Mutating a minibinder against a Saccharomonospora MoaD/ThiS family protein

A phenylalanine on a loop near the C-terminus marked the binding site of the target, a MoaD/ThiS family protein from Saccharomonospora. The site also took in a largely nonpolar strand surface and several arginines. All structures and outcomes here were predicted by computation, and none came from an assay.

Target sequence: MHTSGTGHRAAAPENTTAPESPTTPRGHAAPGNAAPGDPVPGNPLPGHPVPDDAGTAVTVRVRYFASARAATGLDSEPVRLAEPASVADALRWLRERHAGTGLPRILDAAGFLLDGVAVRDHTRRLPDGAQLDVLPPFAGG

Starting binder, a helical protein of 92 residues: KKLIKKLKKNLKELKKEQKKYHGMDKAEEKSIDKIIKKIKKAAKKSSLKTVLKAAKKLMKKAEKKDGNKAVAEFLPNLIFKIDELAEEEKKQ

Folding the sequences together gives this model.
């Protein structure tokens, strides 16, 4: 039984065969399964401190460069956050999502662009559809 | 004057970083060298704030469907570094 192979898309929040459509109450606005390409297993917003999606979520496209691309194995990924979301909220999500990689350490020293504009104040709000570029420090060390 | 030295150093290091993590064939390197030359030239004539604005325009162009991918990958880090220097310039 390999929950790591295909189960992470169909798995319920509990570690067993997920009660996605047939056993989960269908009163939620959620589409019933995680969207393709969504890094969150089994459900777009399961168990997050983010409130249920009552139409107040933002999606941020995160792009990885240099050592961050190497650490994540991704050129980019979507990140879904409850509104109002800040850059800090996105970074917290990324640290948790990529906890087993070198990314959390890279994020401690990285620079960021928000829609092509450098951002150093991580309390800045992320509008829906924003693009966040992760720019590690120079790799010499 | 000091800031232009820092910019030149940053440009050299960014090119090295691009080679290390993204690879760079000869055509890509030529494209990156053209960007570096444009930025250096602009920095001699204009404030770093103006140079930053120019770099952002170049990034938007490079990110278009027919744009140069190597340039599009190079410019985000360059923009961040120019912004840092432009902030330093304001404090002086």
């Amino acid at each position: 039984m390999h929950t790591s192979g295909t189960g992470h898309r169909a798995a319920a929040p509990e570690n067993t065969t997920a009660p996605e459509s047939p056993t989960t109450p269908r009163g939620h606005a959620a589409p019933g399964n995680a969207a393709p390409g969504d890094p969150v297993p089994g459900n777009p917003l399961p168990g997050h401190p983010v409130p249920d999606d009552a139409g107040t979520a933002v999606t941020v496209r995160v792009r990885y460069f240099a050592s961050a691309r190497a650490a994540t194995g991704l050129d980019s990924e979507p990140v879904r956050l409850a509104e109002p979301a800040s850059v800090a909220d996105a970074l917290r999500w990324l640290r948790e999502r990529h906890a087993g990689t070198g990314l959390p350490r890279i994020l401690d020293a990285a620079g960021f662009l928000l829609d092509g504009v450098a951002v150093r104040d991580h309390t800045r709000r992320l509008p829906d559809g924003a693009q966040l570029d992760v720019l590690p420090p120079f790799a010499g060390g | 004057k000091k800031l232009i030295k820092k910019l030149k150093k940053n440009l050299k290091e960014l090119k090295k970083e691009q080679k290390k993590y993204h690879g760079m064939d000869k055509a890509e390197e030529k494209s990156i060298d053209k960007i570096i030359k444009k930025i250096k030239k602009a920095a001699k004539k204009s404030s770093l704030k103006t140079v930053l604005k120019a770099a952002k325009k170049l990034m938007k162009k490079a990110e278009k469907k027919d744009g140069n991918k190597a340039v599009a990958e190079f410019l985000p880090n360059l923009i961040f570094k120019i912004d840092e220097l432009a902030e330093e310039e304001k404090k002086q």

Each design was made from, and compared with, the best one so far, called the reference. Residues belong to the binder unless assigned to the target.

Design 1 changed Glu13 to Leu, Glu17 to Leu and Tyr21 to Thr in helix 1. Both glutamates had rested against target Phe138, and the tyrosine against target Ala66 and Ser67. Introduced into the binder, the mutations lowered predicted affinity. Leu17 stayed on target Phe138, Leu13 met target Gly140 instead, and Thr21 found no lasting partner. The lost packing may have outweighed the added hydrophobicity.

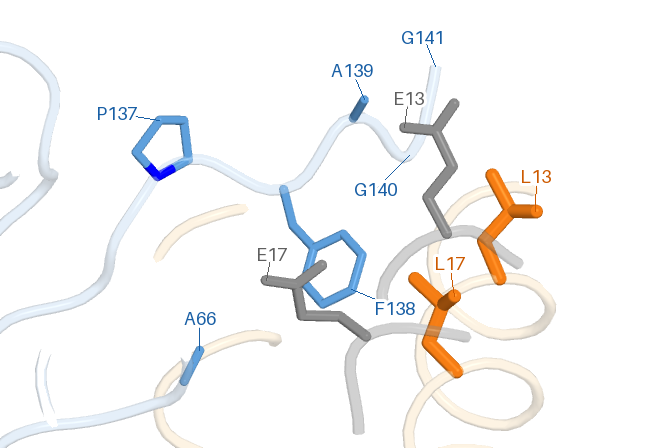
Glu13 to Leu and Glu17 to Leu near target Phe138 and Gly140, with old side chains gray, new ones orange and target residues blue. Each close-up shows one of several predicted models, with close polar atoms joined by dashes; some don't hold up in repeat predictions, and the text doesn't count them.

Design 2 changed His22 to Tyr, Glu63 to Val and Ile79 to Ser. His22 had hydrogen-bonded to target Ala66 and Arg69, Glu63 had paired with target Arg63, and Ile79 had covered target Leu113. The set appeared to impair predicted binding severely. The binder could not be placed reliably, leaving no contacts to explain the drop.

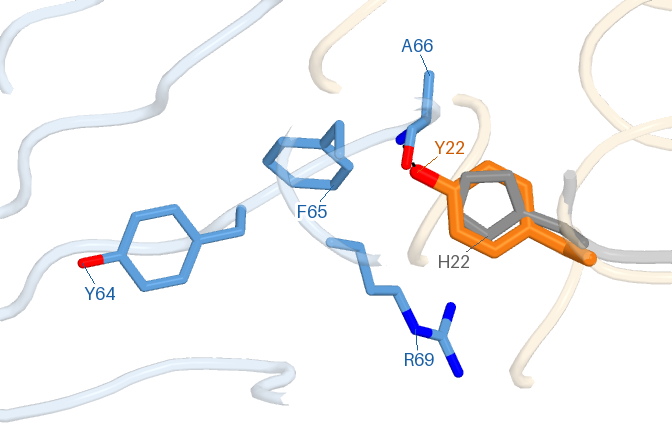
His22 to Tyr near target Phe65, Ala66 and Arg69.

Design 3 changed Glu17 to Ile, beside target Phe138, and Tyr21 to Gln, beside target Ala66 and Ser67. Relative to the reference, the variant reduced modelled binding. Ile17 kept its partner, but Gln21 only grazed the target. As in design 1, removing the tyrosine ring was a plausible cause, though not an isolated one.

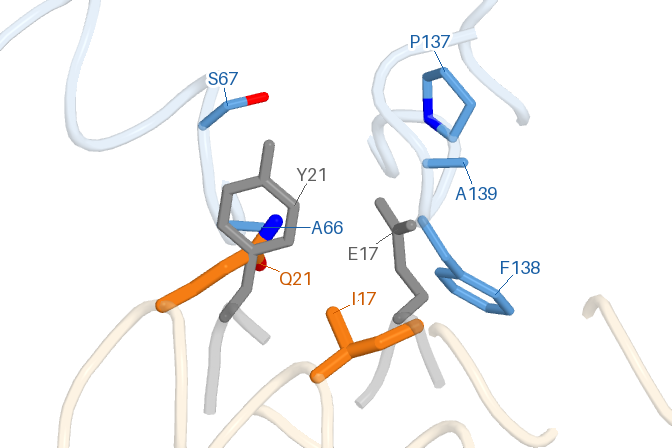
Glu17 to Ile and Tyr21 to Gln near target Ala66, Ser67 and Phe138.

Design 4 changed Lys20 to Gly in helix 1 and Asn77 to Tyr in helix 4. Lys20 had made no stable contact, while Asn77 had touched target Leu135. The pair strengthened predicted binding and became the reference. Tyr77 lay against target Phe65, Leu135, Pro136 and Phe138 and hydrogen-bonded to that proline's backbone. Gln18 also reached target Phe138, and Tyr21 bonded to the backbone of target Ser67. Since Gly20 stayed out of contact, the ring bridging strands and loop was the likelier contributor.

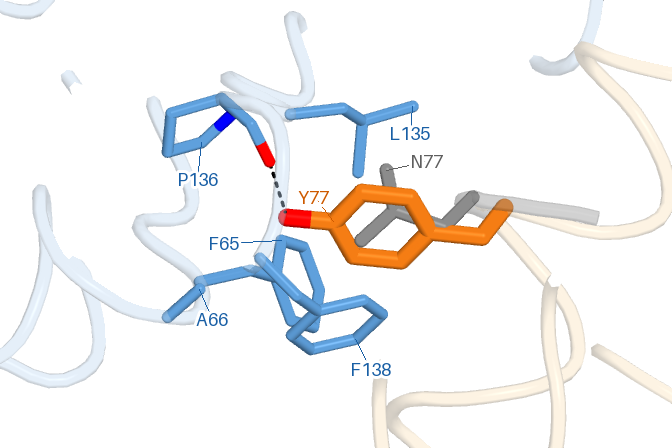
Asn77 to Tyr among target Phe65, Leu135, Pro136 and Phe138.

Design 5 changed only Glu17 to Met, where the glutamate had leaned on target Phe138. The mutation gave a lower computed affinity. Met17 still touched that ring, but Glu73 no longer did. Leucine, isoleucine and methionine had now all appeared here in poorer designs, suggesting that an aromatic neighbour did not call for a nonpolar residue.

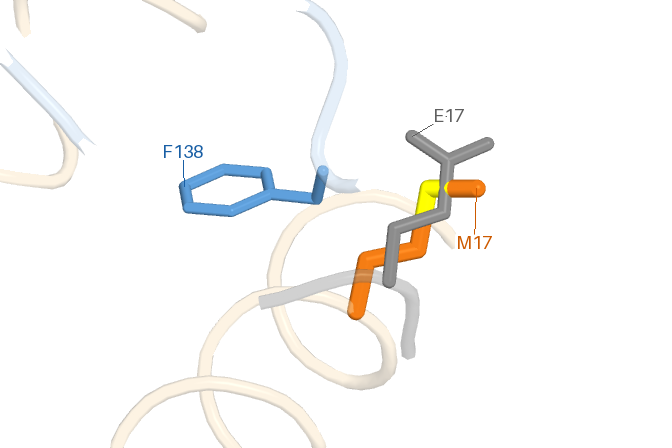
Glu17 to Met beside target Phe138.

Design 6 changed Tyr21 to Lys, Phe80 to Ile and Glu84 to Tyr. Tyr21 had contacted target Ala66, Ser67 and Phe138; Phe80 had covered target Gly111, Phe112, Leu113, Ala118 and Leu135; Glu84 had brushed target Arg120. Together they appeared to impair modelled binding greatly. Lys21 kept only target Phe138, Ile80 lost target Phe112, and Tyr84 lay along target Arg120. Removing either original ring could have been responsible.

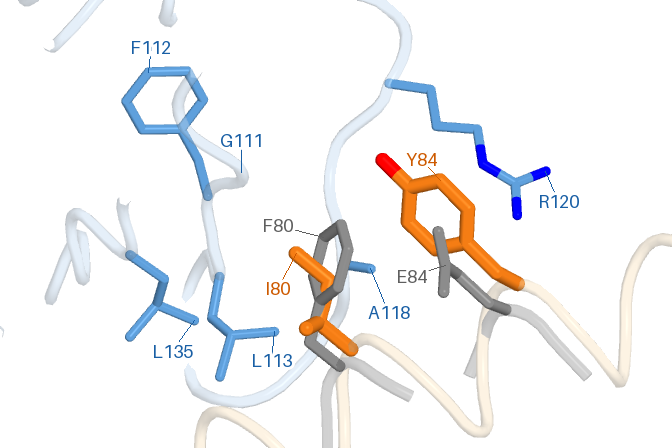
Phe80 to Ile and Glu84 to Tyr near target Phe112, Leu113 and Arg120.

Design 7 changed Tyr21 to Met alone, replacing the ring between target Ala66 and Phe138 and its bond to target Ser67. The effect on predicted binding was a large reduction. Met21 touched only target Ala66, Gln18 and Glu73 left target Phe138, and Glu73 lost its bond to the target Ala66 backbone. The tyrosine seemed to steady its neighbours' contacts as well as its own.

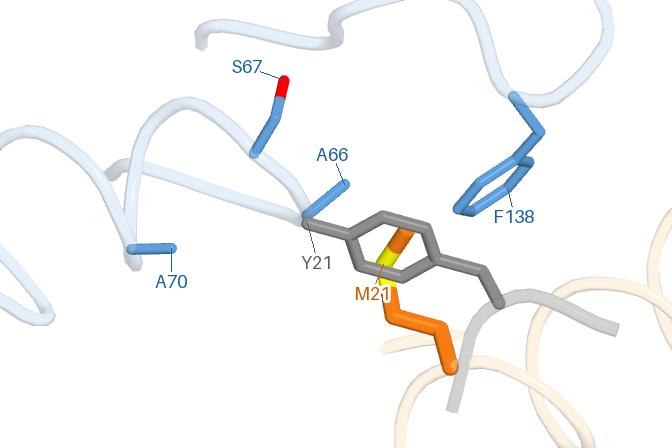
Tyr21 to Met near target Ala66, Ser67 and Phe138.

Design 8 changed Gln18 to Glu, at another helix 1 contact with target Phe138. This weakened computed binding. Glu18 remained against the ring, while Glu73 lost touch with it. The two side chains are nearly the same shape, so the cost may have come from partly burying a charge.

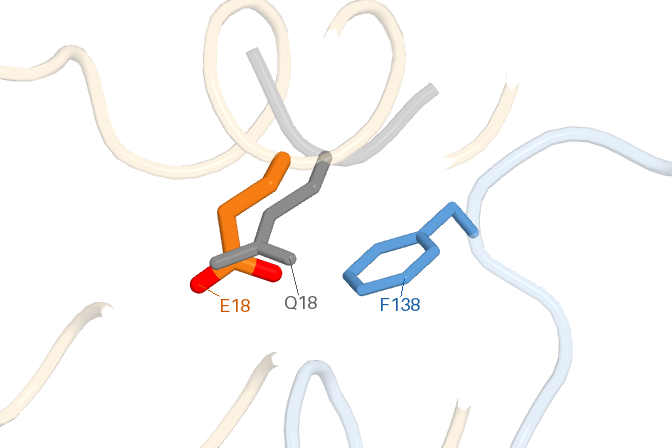
Gln18 to Glu beside target Phe138.

Design 9 changed His22 to Gln and Pro76 to Tyr. His22 had only skimmed the target in the reference, whereas Pro76 had sat on target Phe65 and Leu135. With both introduced, predicted affinity fell. Gln22 remained marginal. Tyr76 hydrogen-bonded to target Arg63 and reached target Leu113 but gave up target Leu135, and Lys56 left target Gly116. The ring may have been too bulky for this spot.

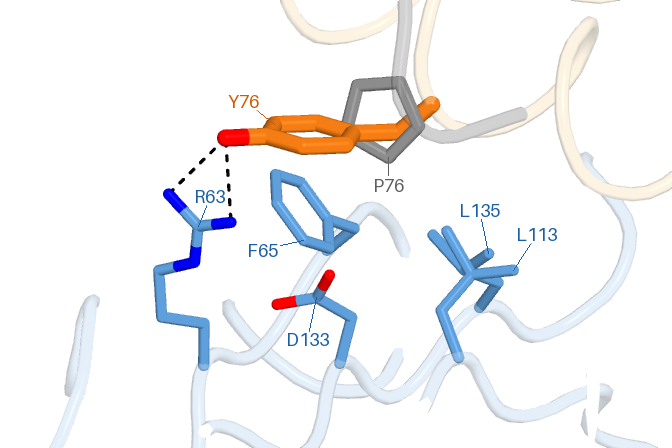
Pro76 to Tyr near target Arg63, Phe65, Leu113 and Leu135.

Design 10 changed Gln18 to Trp, Glu63 to Ser and Tyr77 to Val. These had respectively touched target Phe138, paired with target Arg63, and bridged the target's strands and loop. The combination appeared to impair predicted binding sharply. Trp18 added target Phe65, but Ser63 fell out of contact and Val77 kept only target Phe138. A new ring in helix 1 apparently could not replace the tyrosine and salt bridge together.

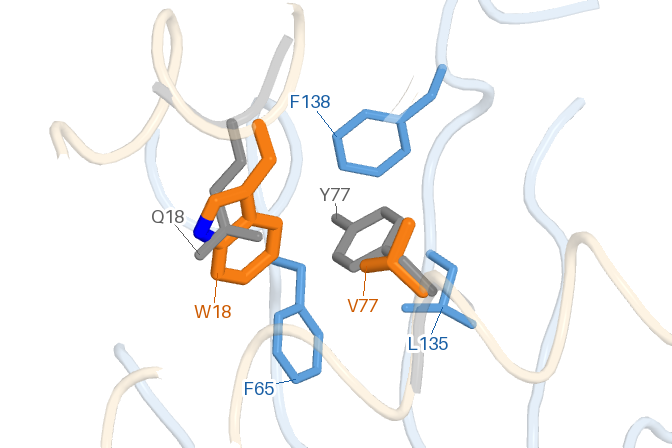
Tyr77 to Val and Gln18 to Trp near target Phe65, Leu135 and Phe138, with the old binder overlaid on the new pose.

Design 11 changed Phe80 to Tyr, over the patch around target Gly111 and Leu113. The variant did essentially nothing to modelled binding and was not kept. Tyr80 retained all the same partners, suggesting that the ring did the work and the hydroxyl was merely tolerated.

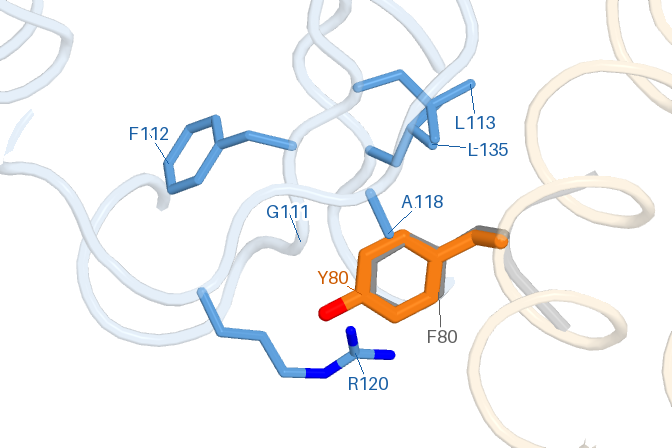
Phe80 to Tyr over target Gly111, Phe112, Leu113, Ala118 and Leu135.

Design 12 changed Ala27 to Asp in helix 2, with Ile79 to Thr and Glu84 to Leu in helix 4. Ala27 had no regular partner, Ile79 had touched target Leu113, and Glu84 had scarcely reached target Arg120. The mutations strengthened predicted binding, and all were carried forward. Thr79 contacted target Leu113 and Gly116, Leu84 met target Ala118, and Met59 settled onto target Leu113, while Asp27 stayed clear. A closer fit along this stretch was a likely reason, though no single mutation could be credited.

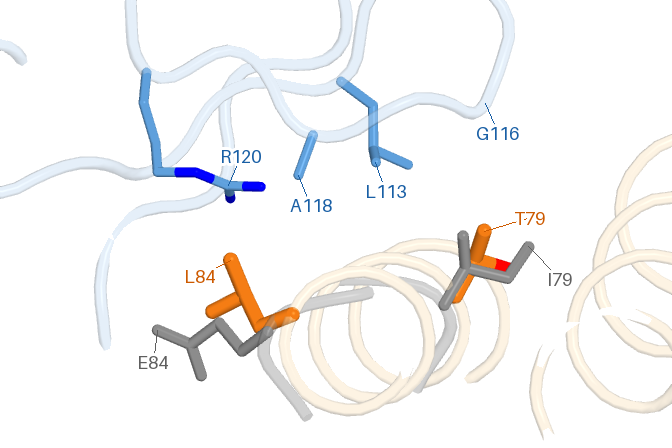
Ile79 to Thr and Glu84 to Leu near target Leu113, Gly116 and Ala118.

Design 13 changed Asp83 to Ser in helix 4, where the aspartate had touched target Ala118 and hydrogen-bonded to its backbone. Introduced alone, it improved computed affinity, making this the reference. Ser83 kept both interactions and added target Val117, while Glu63 gained a salt bridge to target Arg61. A small neutral hydroxyl was probably easier to bury here than a carboxylate.

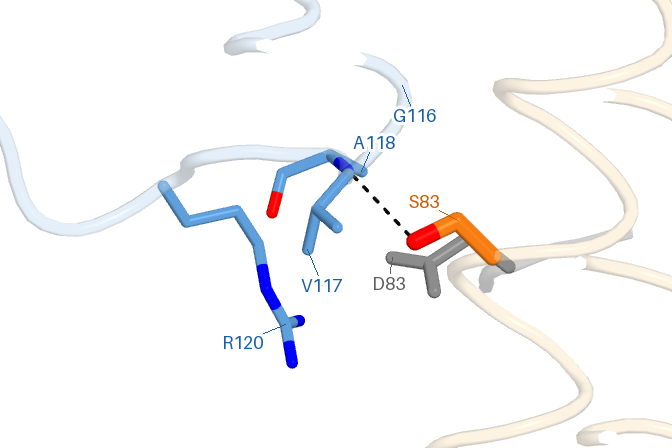
Asp83 to Ser beside target Val117 and Ala118.

Design 14 changed Met59 to Glu, Lys69 to Tyr and Glu73 to Asp. Met59 had rested on target Leu113, and Lys69 had been free. Glu73 had touched target Phe65 and Phe138, bonded to the target Ala66 backbone and paired with target Arg69. The set appeared to impair predicted binding heavily. Asp73 kept only the salt bridge, Glu59 paired with target Arg63 but approached target Asp133, and Tyr69 stayed free. Shorter reach at 73 and repulsion at 59 were both candidate causes.

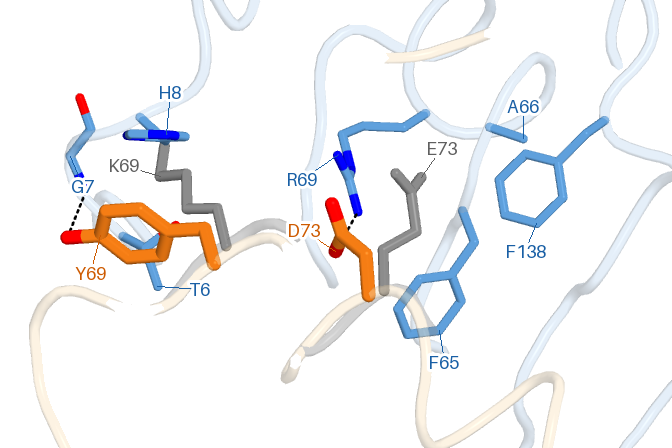
Glu73 to Asp and Lys69 to Tyr, shown with target Phe65, Ala66, Arg69 and Phe138.

Design 15 changed Leu52 to Phe and Met59 to Asp in helix 3. Leu52 had grazed target Gly116, and Met59 had contacted target Leu113. The variant made essentially no difference to modelled binding, so the reference stood. Phe52 covered target Gly116 and Val117, while Asp59 paired with target Arg63 near the like-charged target Asp133. Gains and losses may have cancelled.

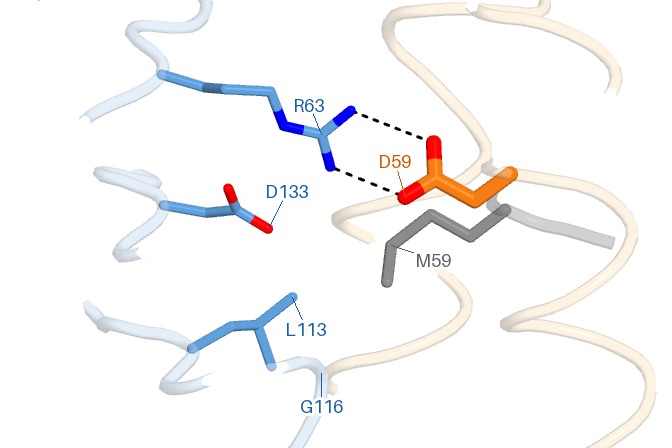
Met59 to Asp near target Arg63, Leu113 and Asp133.

Design 16 changed only Lys69 to Tyr, at a helix 4 position without a consistent partner. It left predicted binding about unchanged and was not kept. Tyr69 found no partner either, making it an unlikely source of the drop in design 14.

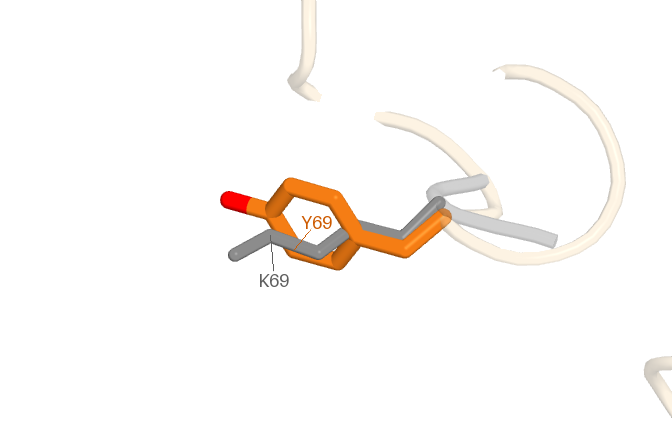
Lys69 to Tyr, with no target residue near enough to draw.

Design 17 changed Glu28 to Asp and Lys45 to Gln in helix 2, along with Glu73 to Asp. Only Glu73 had engaged the target, around its Phe65 and Arg69. These mutations gave a reduced predicted affinity. Asp73 again held just the salt bridge, and Tyr21 lost its bond to target Ser67. With both helix 2 positions still out of contact, the shortened acid was the likeliest cause.

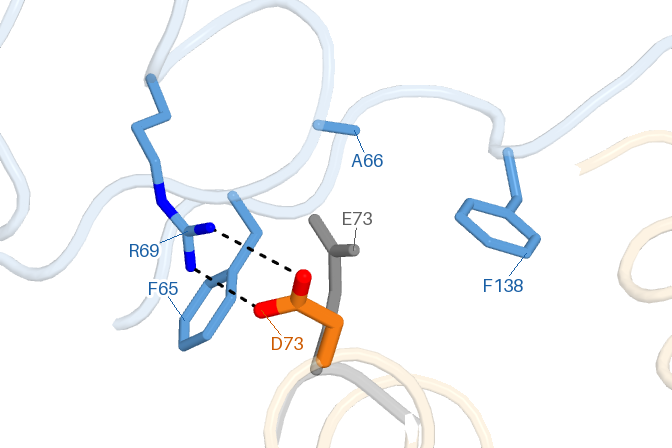
Glu73 to Asp near target Phe65, Ala66, Arg69 and Phe138.

Design 18 changed His22 to Tyr, Met59 to Glu and Glu73 to Asp. His22 by now had no stable contact, Met59 had lain on target Leu113, and Glu73 had spanned target Phe65, Ala66, Arg69 and Phe138. The combination appeared to impair computed binding. Glu59 and Asp73 behaved as in design 14, while Tyr22 touched target Phe138 and bonded to the target Ala66 backbone. Those contacts may explain why the loss was smaller this time.

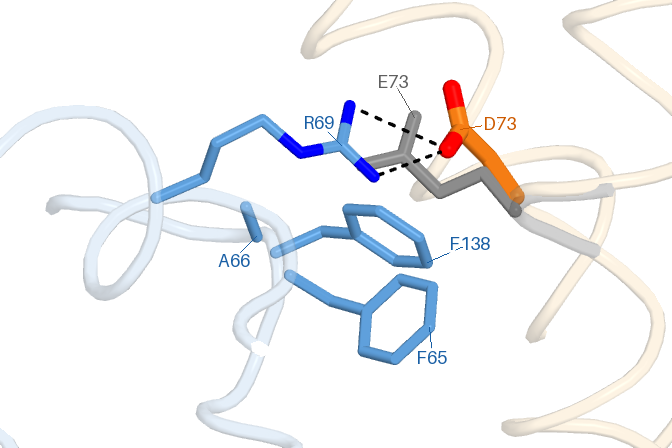
Glu73 to Asp in design 18, beside target Phe65, Ala66, Arg69 and Phe138.

Design 13 was the best overall, with a confidently modelled interface and predicted binding far better than the start. It carried Lys20 to Gly, Ala27 to Asp, Asn77 to Tyr, Ile79 to Thr, Asp83 to Ser and Glu84 to Leu.

Final sequence: KKLIKKLKKNLKELKKEQKGYHGMDKDEEKSIDKIIKKIKKAAKKSSLKTVLKAAKKLMKKAEKKDGNKAVAEFLPYLTFKISLLAEEEKKQ

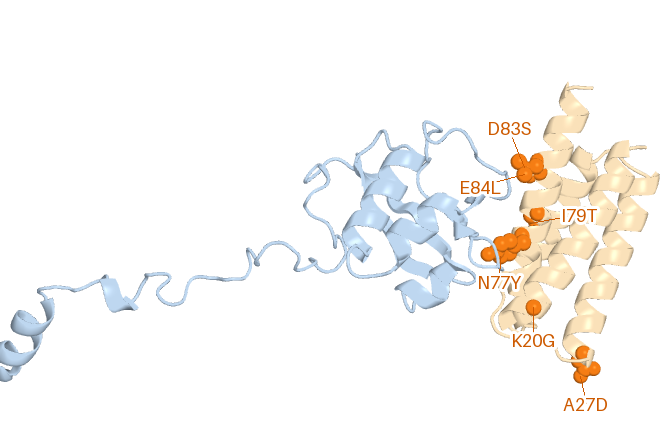
The final complex, with the target pale blue, the binder pale orange and side chains that differ from the start as orange spheres.

The predictions favored aromatic residues at the centre of the interface: Tyr21 and Tyr77, each touching target Phe138 and hydrogen-bonding to target backbone, and Phe or Tyr at 80 over the strands. They favored acids facing the target's arginines, with Glu63 toward target Arg61 and Arg63, and Glu73, with its extra reach over aspartate, toward target Arg69. Along the target loop from Gly116 to Ala118, they preferred a small neutral Ser83, with Thr79 and Leu84 supported only as part of a group.

They disfavored removing the ring at 21, methionine at 17 and a negative charge at 18. On the weaker evidence of combined mutations, they also argued against a bulky residue at 76, aliphatic residues at 77 or 80, loss of the acid at 63 and a shorter acid at 73.